User: What chemical problem does a binder face on SufE, the Fe-S metabolism protein from the Bacteroidota/Chlorobiota group?

Advisor: The site mixes nonpolar side chains with charged and polar ones, so a binder must cover greasy surface without stranding groups that need water or a partner. All structures and outcomes here are predicted by computation, and none is measured.

User: The target sequence is: MASFLEKESDLESRFSRLPDWELKYKYIMSMGEKVGLLPPEEIVPDKLVQGCQSQVWLVAEPQHDKQGNVASIHYRTDSDSAITKGLAALVAGYYSGESPEDIVKQEPTFLSKLGLDTHLSPTRSNGLLAMVRQIKQLAVVAMS

The starting design, a helical minibinder, is: MAEESRRRRRWDREDFRELIDIMFKAFRKLKKRAPDSEEQEKILEKFFDEIDQEYKEYRRLNREREQ

Structure prediction before any mutation:
């Protein structure tokens, strides 16, 4: 809970320093470029997120503690669209490093706090929510 | 010749970022001429589509350079 609040505060601070949405879109695209490409063996139908207008691949990497329990999950993403890849990196980064239980519970309130729900088309906004649902589904699988 | 050949085939992160900068400068000019926010959104979505046409080639070339 506190970790998500800190991530939201950091993102809000970075977004507020950008004076217009053109710069904010460029920042989003730069976040996608920093995460690089998924290897070809992960660009497969099993990793596709359903409900996105562009192709989005999502990979969950559970991290185990000394007792063998899943302590946290790291998410990696890719897309064939520059803006979508940046948005996926933003969502995956927000949820990465958190426990599966906290991931399942956390509503994606940061999307509205950053204004993404009103500055993206409805189709793109629904695609972001589809990514969040897939992230949570993968967290549920990791708990079992 | 080798240098020029490498530059033509090198589409790195900096090259793509420069393309994005150029395209967003053009977008700002078109947005100022749009009559309302609905037309601005249409122009933006078209702009994302145009960026993505170039991005797909960028991805293809980056995969070839990685091996």
């Amino acid at each position: 809970m506190a970790s998500f609040l800190e991530k939201e505060s950091d993102l809000e601070s970075r977004f507020s320093r950008l004076p217009d949405w053109e710069l904010k879109y460029k920042y989003i695209m730069s976040m996608g470029e920093k995460v690089g490409l998924l290897p070809p063996e992960e660009i497969v139908p099993d990793k596709l997120v359903q409900g996105c207008q562009s192709q989005v691949w999502l990979v969950a990497e559970p991290q185990h503690d000394k007792q063998g329990n899943v302590a946290s999950i790291h998410y990696r993403t890719d897309s064939d669209s520059a803006i979508t890849k940046g948005l996926a990196a933003l969502v995956a980064g927000y949820y990465s490093g958190e426990s599966p239980e906290d991931i399942v519970k956390q509503e994606p309130t940061f999307l509205s706090k950053l204004g993404l729900d009103t500055h993206l088309s409805p189709t793109r906004s629904n695609g972001l929510l589809a990514m969040v649902r897939q992230i949570k589904q993968l967290a549920v699988v990791a708990m079992s | 010749m080798a240098e020029e050949s490498r530059r033509r085939r090198r589409w790195d992160r900096e090259d793509f970022r420069e393309l994005i900068d150029i395209m967003f400068k053009a977008f700002r000019k078109l947005k100022k001429r749009a009559p309302d926010s609905e037309e601005q959104e249409k122009i933006l979505e078209k702009f994302f589509d145009e960026i993505d046409q170039e991005y797909k080639e960028y991805r293809r070339l980056n995969r070839e350079r990685e091996q």

What about R13M, D21N and E66K in the binder? Arg13 hydrogen-bonds to the backbone of target Glu33, Asp21 pairs with target Lys26, and Glu66 grazes target Leu37.

Advisor: The mutant is predicted to be neutral and is not kept. Met13 lies against Glu33, Asn21 hydrogen-bonds to Lys26, and Lys66 has no lasting partner. Uncharged substitutes seem adequate at 13 and 21.

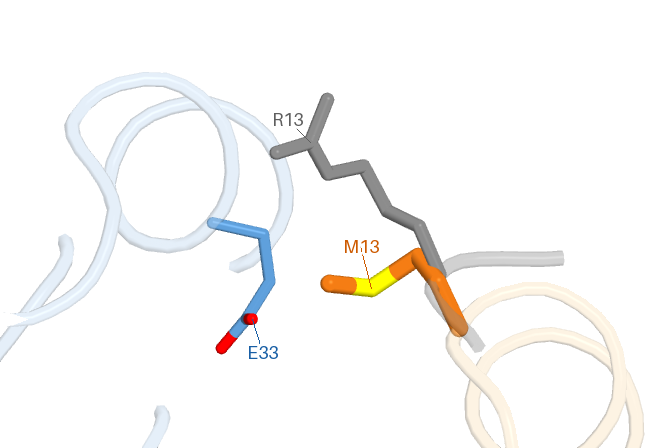
R13M beside target Glu33, with the old side chain gray, the new one orange and target residues blue. Throughout, dashed lines are the polar contacts of just the one model drawn; the text counts only contacts that most of the models share.

User: What about R59H with R63I? Both arginines, in the third helix, touch target Leu37 and form salt bridges to target Asp78.

Advisor: The calculation is indifferent, so the start remains the best design so far. His59 hydrogen-bonds to Asp78 and meets target Trp57, while Ile63 rests on target Pro40 and Ile43. These contacts may offset the lost salt bridges.

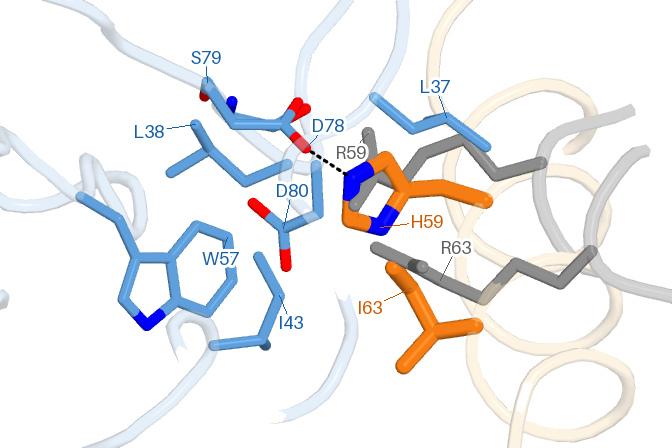
R59H and R63I near target Leu37, Ile43, Trp57 and Asp78.

User: And R59H with F48Y? Binder Phe48 sits against target Tyr25, Met29 and Ile83.

Advisor: This pair is strongly disfavored, and no reliable complex emerges. Since His59 is tolerated in the previous mutant, suspicion falls on Tyr48, whose hydroxyl may be stranded in nonpolar surroundings.

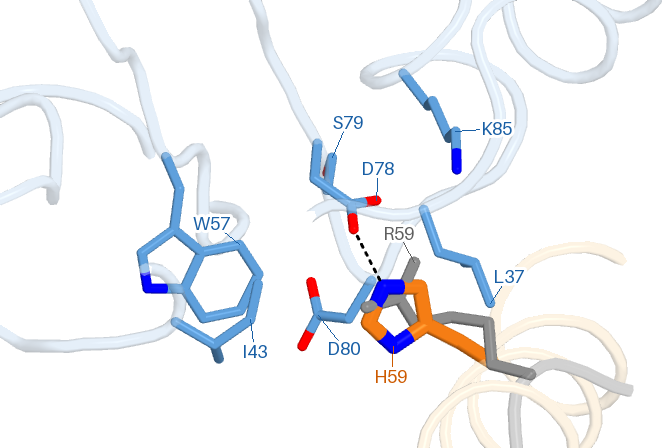
R59H near target Trp57, Asp78 and Asp80.

User: What does D49N do? Binder Asp49 only brushes target Arg124.

Advisor: It is predicted to be neutral and is left behind. Asn49 is just as marginal, suggesting that this charge matters little, though binder Arg13 stops leaning on target Glu33.

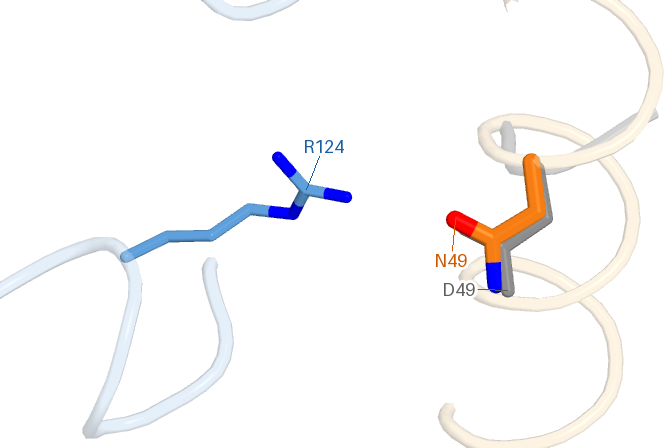
D49N beside target Arg124.

User: And R8P, in the first helix, where the arginine has no stable target contact?

Advisor: The prediction hardly moves, and Arg8 stays. Proline makes no contact either. It tends to disrupt helices, but this position apparently lies too far from the interface to matter.

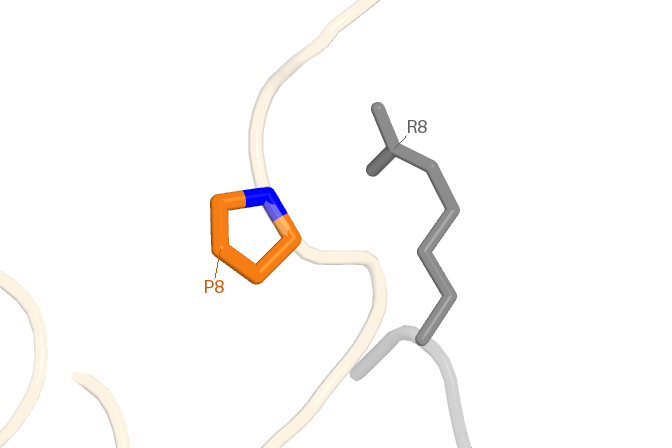
R8P, with the old binder overlaid on the new pose and no target residue close enough to draw.

User: Consider I51V, D52T and R63L. Ile51 touches target Met29, Asp52 hydrogen-bonds to target Ser81 and the Ala82 backbone, and Arg63 pairs with target Asp78.

Advisor: The calculation strongly disfavors them and finds no convincing placement. Threonine may be unable to reproduce the aspartate's hydrogen bonds, but the three effects cannot be separated.

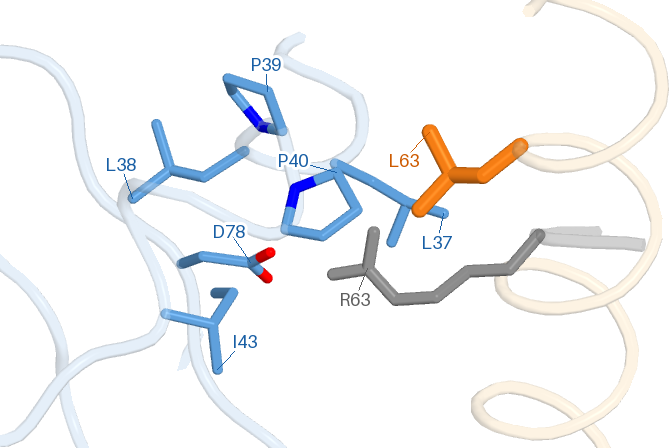
R63L overlaid on the earlier pose, near target Leu37, Pro40 and Asp78.

User: What of F48L, D52F and Y55D? Alongside Phe48 and Asp52, binder Tyr55 covers target Asp80, Ser81 and Ala82.

Advisor: They are predicted to be severely deleterious, leaving the binding mode uncertain. Phe52 has no hydrogen-bonding side chain, Asp55 would bring negative charge near Asp80, and Leu48 is smaller than the ring it replaces. Any could contribute.

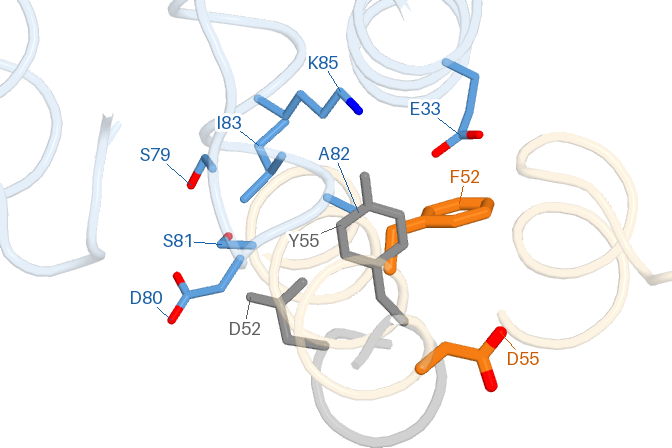
Y55D and D52F overlaid on the earlier pose, near target Asp80, Ser81 and Ala82.

User: How about F24Y alone? This ring, in the second helix, contacts target Glu22, Tyr25, Lys26 and Met29.

Advisor: It is disfavored. Tyr24 touches target Glu22 and Leu23, giving up Tyr25, Lys26 and Met29. The added hydroxyl probably fits poorly and pushes the ring out of its seat.

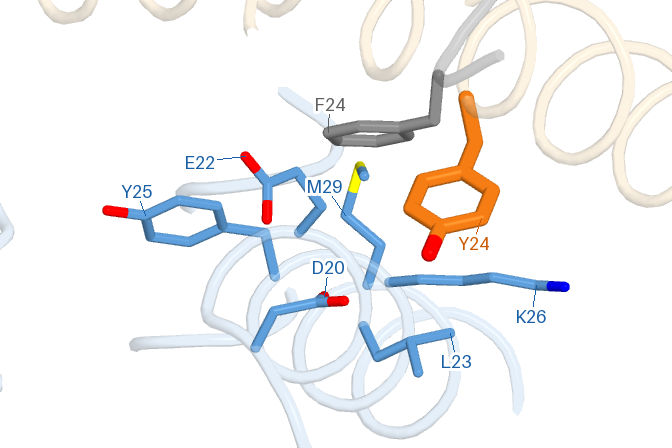
F24Y among target Glu22, Leu23, Tyr25, Lys26 and Met29.

User: And N62Q? Binder Asn62 scarcely reaches target Leu37.

Advisor: That mutation is favored by the calculation and gives the best design so far. Gln62 settles against Leu37, probably thanks to its extra methylene, although binder Arg59 loses its packing with target Asp80.

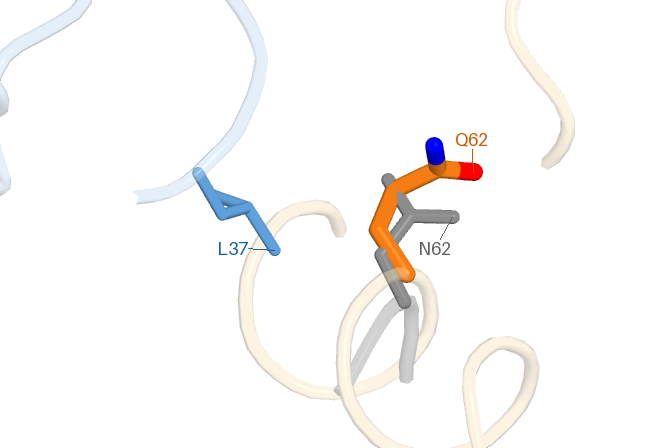
N62Q beside target Leu37.

User: With Gln62 in place, what about E45V and Y58E? Glu45 hydrogen-bonds to target Ser121 and pairs with target Arg124, while Tyr58 hydrogen-bonds to target Glu33.

Advisor: The predicted effect is strongly deleterious. Neither new residue holds a target contact. Valine cannot form the salt bridge, and Glu58 may be repelled by Glu33.

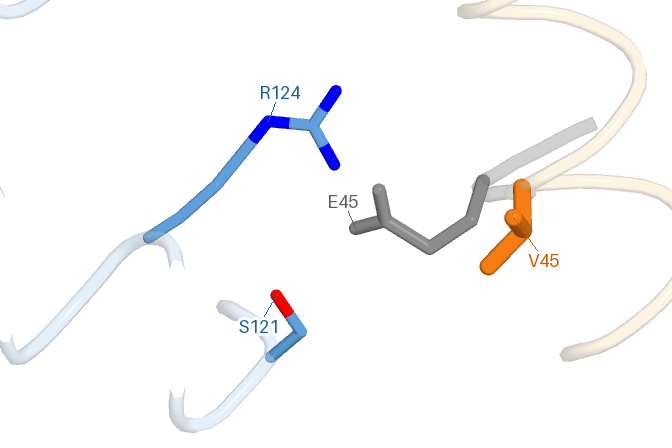
E45V near target Ser121 and Arg124.

User: What about D21Y with D52I, replacing the partners of target Lys26 and Ser81?

Advisor: The pair is heavily disfavored, with no dependable docking. Asp21 can lose its charge in an earlier mutant, whereas every mutant replacing Asp52 has lost its pose. That implicates Asp52, though the bulk of Tyr21 could also interfere.

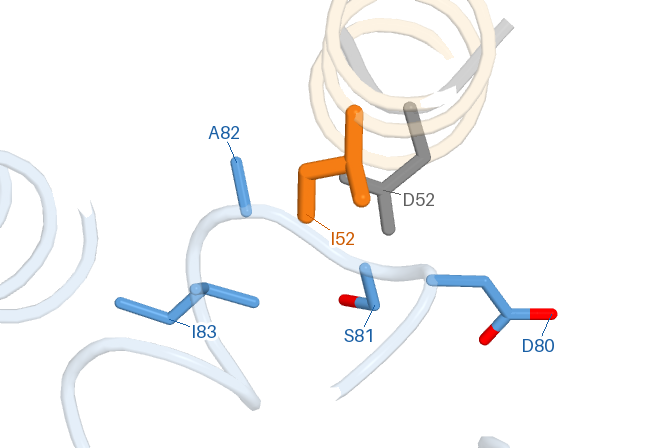
D52I overlaid on the earlier pose, near target Ser81 and Ala82.

User: Take F16A, K31V and E45N. Phe16 now only skims target Ala82, while Lys31 and Glu45 form salt bridges to target Glu22 and Arg124.

Advisor: These are predicted to be markedly deleterious. Ala16 touches target Glu33 and Val31 touches Glu22, but Asn45 hardly reaches Arg124, which pairs with binder Asp49 instead. Binder Phe24 leaves target Tyr25 and Met29, so losing the original salt bridges may let the binder slip.

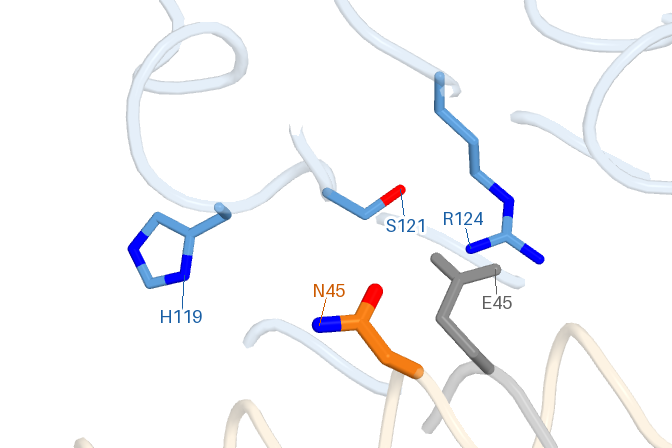
E45N near target His119, Ser121 and Arg124.

User: And F16W, D49N and R63I? Phe16 and Asp49 are marginal contacts, and Arg63 now touches target Leu37 and Pro40 and hydrogen-bonds to the Leu38 backbone.

Advisor: The combination is predicted to be beneficial and becomes the best design so far. Trp16 reaches target Glu33, Ile63 and binder Glu66 lie against Leu37, and Asn49 stays peripheral. The larger ring may help, since the other two mutations appear earlier in neutral mutants, but nothing isolates it.

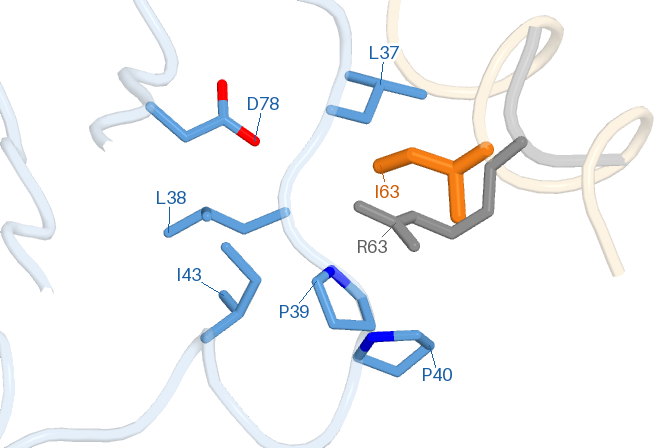
R63I near target Leu37, Leu38 and Pro40.

User: Building on that, what do I20L and I51V do? Both isoleucines touch target Met29.

Advisor: The calculation favors them, and both join the best design so far. Leu20 and Val51 keep touching Met29, binder Phe48 regains its contact there, and binder Arg13 forms a salt bridge to target Glu33. The reshaped pair may fit the methionine better, which also makes Val51 a less likely culprit in its earlier mutant.

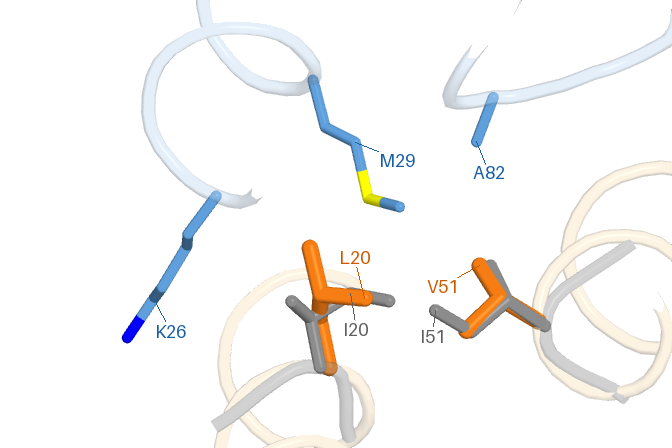
I51V and I20L near target Lys26, Met29 and Ala82.

User: How about D21E, F48L and V51F? Asp21 pairs with target Lys26, Val51 touches target Met29, and Phe48 spans target Tyr25, Met29, Ile83 and Arg124.

Advisor: They are strongly disfavored. Glu21 keeps the salt bridge, but Leu48 loses Met29, while Phe51 touches Met29 and target Ala82. Binder Glu45 also loses packing against target Ser121 and Arg124. Moving the ring from 48 to 51 may distort the fit.

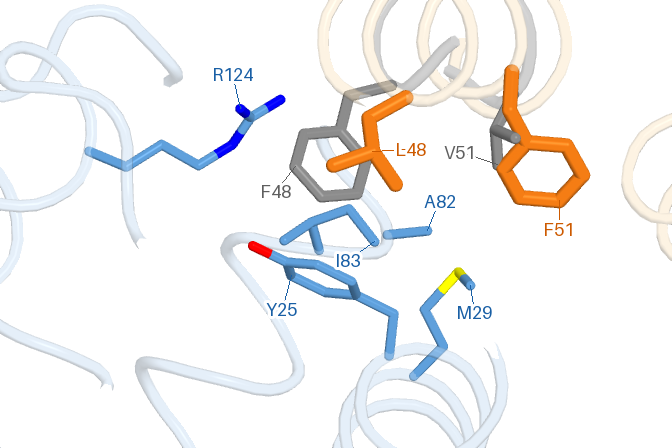
F48L and V51F near target Tyr25, Met29, Ala82 and Ile83.

User: And E41L with K56L? Glu41 brushes target Ser121 and Pro122, and Lys56 lies against target Asp80.

Advisor: The predicted result is neutral, so neither is adopted. Leu41 finds target His119 and Leu120, and Leu56 still meets Asp80. The added contacts bring no evident gain.

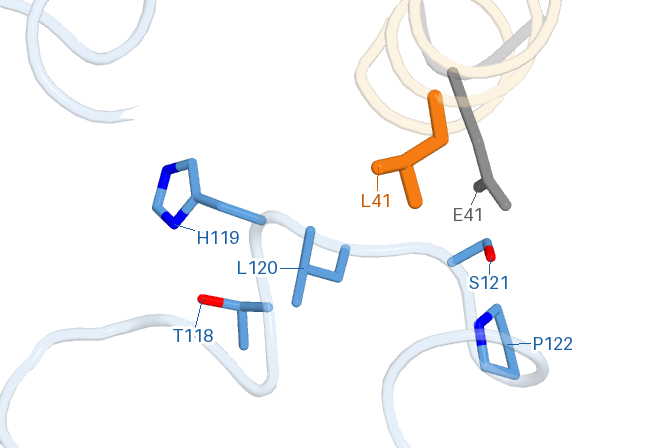
E41L near target His119, Leu120 and Ser121.

User: What about K56H and Y58I, at the residues touching target Asp80 and hydrogen-bonding to target Glu33?

Advisor: This mutant is predicted to be deleterious. His56 hydrogen-bonds to the Asp80 backbone, but Ile58 has no persistent contact. Because position 56 tolerates leucine, the missing tyrosine hydrogen bond is the likelier cause.

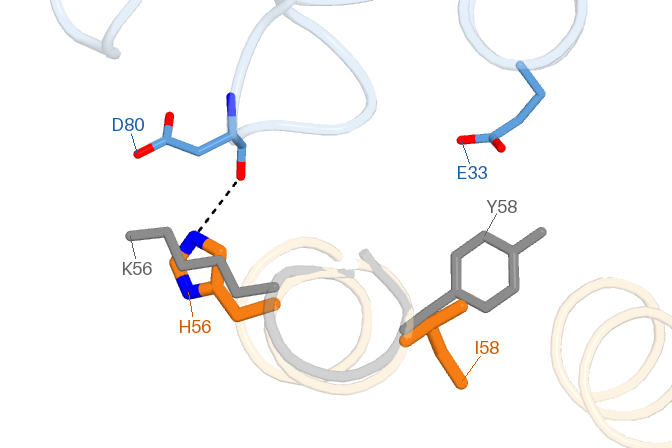
K56H and Y58I near target Asp80 and Glu33.

User: And F24Y with R59K? Phe24 sits against target Glu22, Tyr25, Lys26 and Met29, while Arg59 touches target Leu37 and Asp80 and pairs with Asp78.

Advisor: The calculation disfavors this by a wide margin. Tyr24 again shifts to target Glu22 and Leu23. Lys59 keeps the salt bridge but loses Asp80, and binder Ile63 leaves Leu37. The tyrosine probably explains part of the drop, and the lysine may add to it.

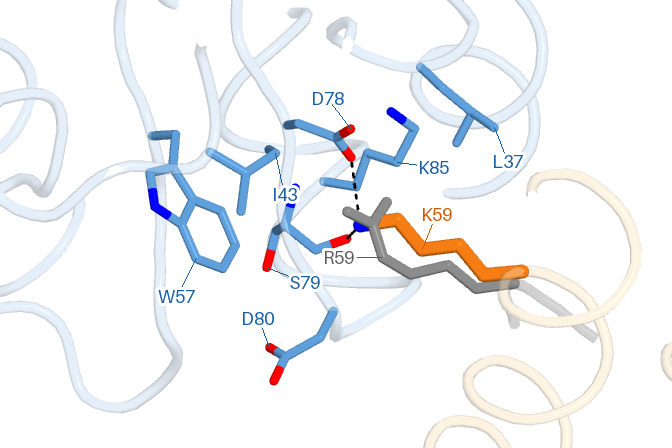
R59K near target Leu37, Asp78 and Asp80.

User: Which design is best overall, and what does this target want?

Advisor: The design carrying F16W, I20L, D49N, I51V, N62Q and R63I is strongly favored over the start, with a confidently predicted interface.

Its sequence is: MAEESRRRRRWDREDWRELLDIMFKAFRKLKKRAPDSEEQEKILEKFFNEVDQEYKEYRRLQIEREQ

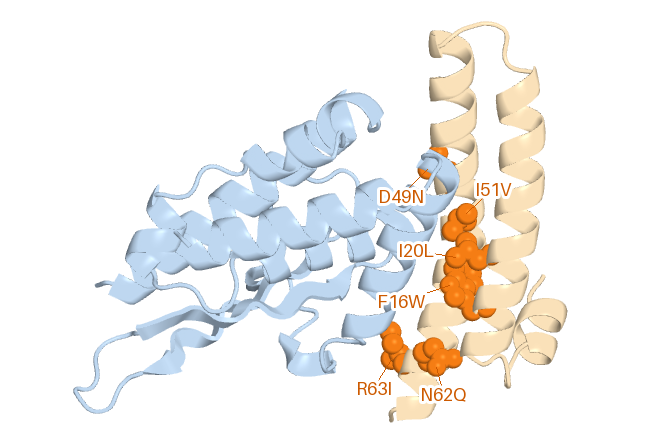
The final complex, with the target pale blue, the binder pale orange and side chains that differ from the start as orange spheres.

The predictions favor a nonpolar center around target Tyr25, Met29 and Ile83, with phenylalanine at binder positions 24 and 48 and modest aliphatic residues, Leu20 and Val51, against the methionine. They also favor Gln62, which can reach target Leu37, and accept Ile63 nearby and Trp16 near target Glu33.

Around that center, they favor keeping binder Asp52 for target Ser81 and the Ala82 backbone, Tyr55 over the same stretch, Glu45 for target Arg124, Tyr58 for target Glu33, and arginine or perhaps histidine at 59 for target Asp78. These preferences come from combined mutations, so each is tentative. Binder positions 8, 41, 49 and 56 look more permissive.

The clearest thing to avoid is tyrosine at 24. The predictions also caution against tyrosine or leucine at 48, a bulky ring at 51, and replacing the polar partners at 45, 52 and 58.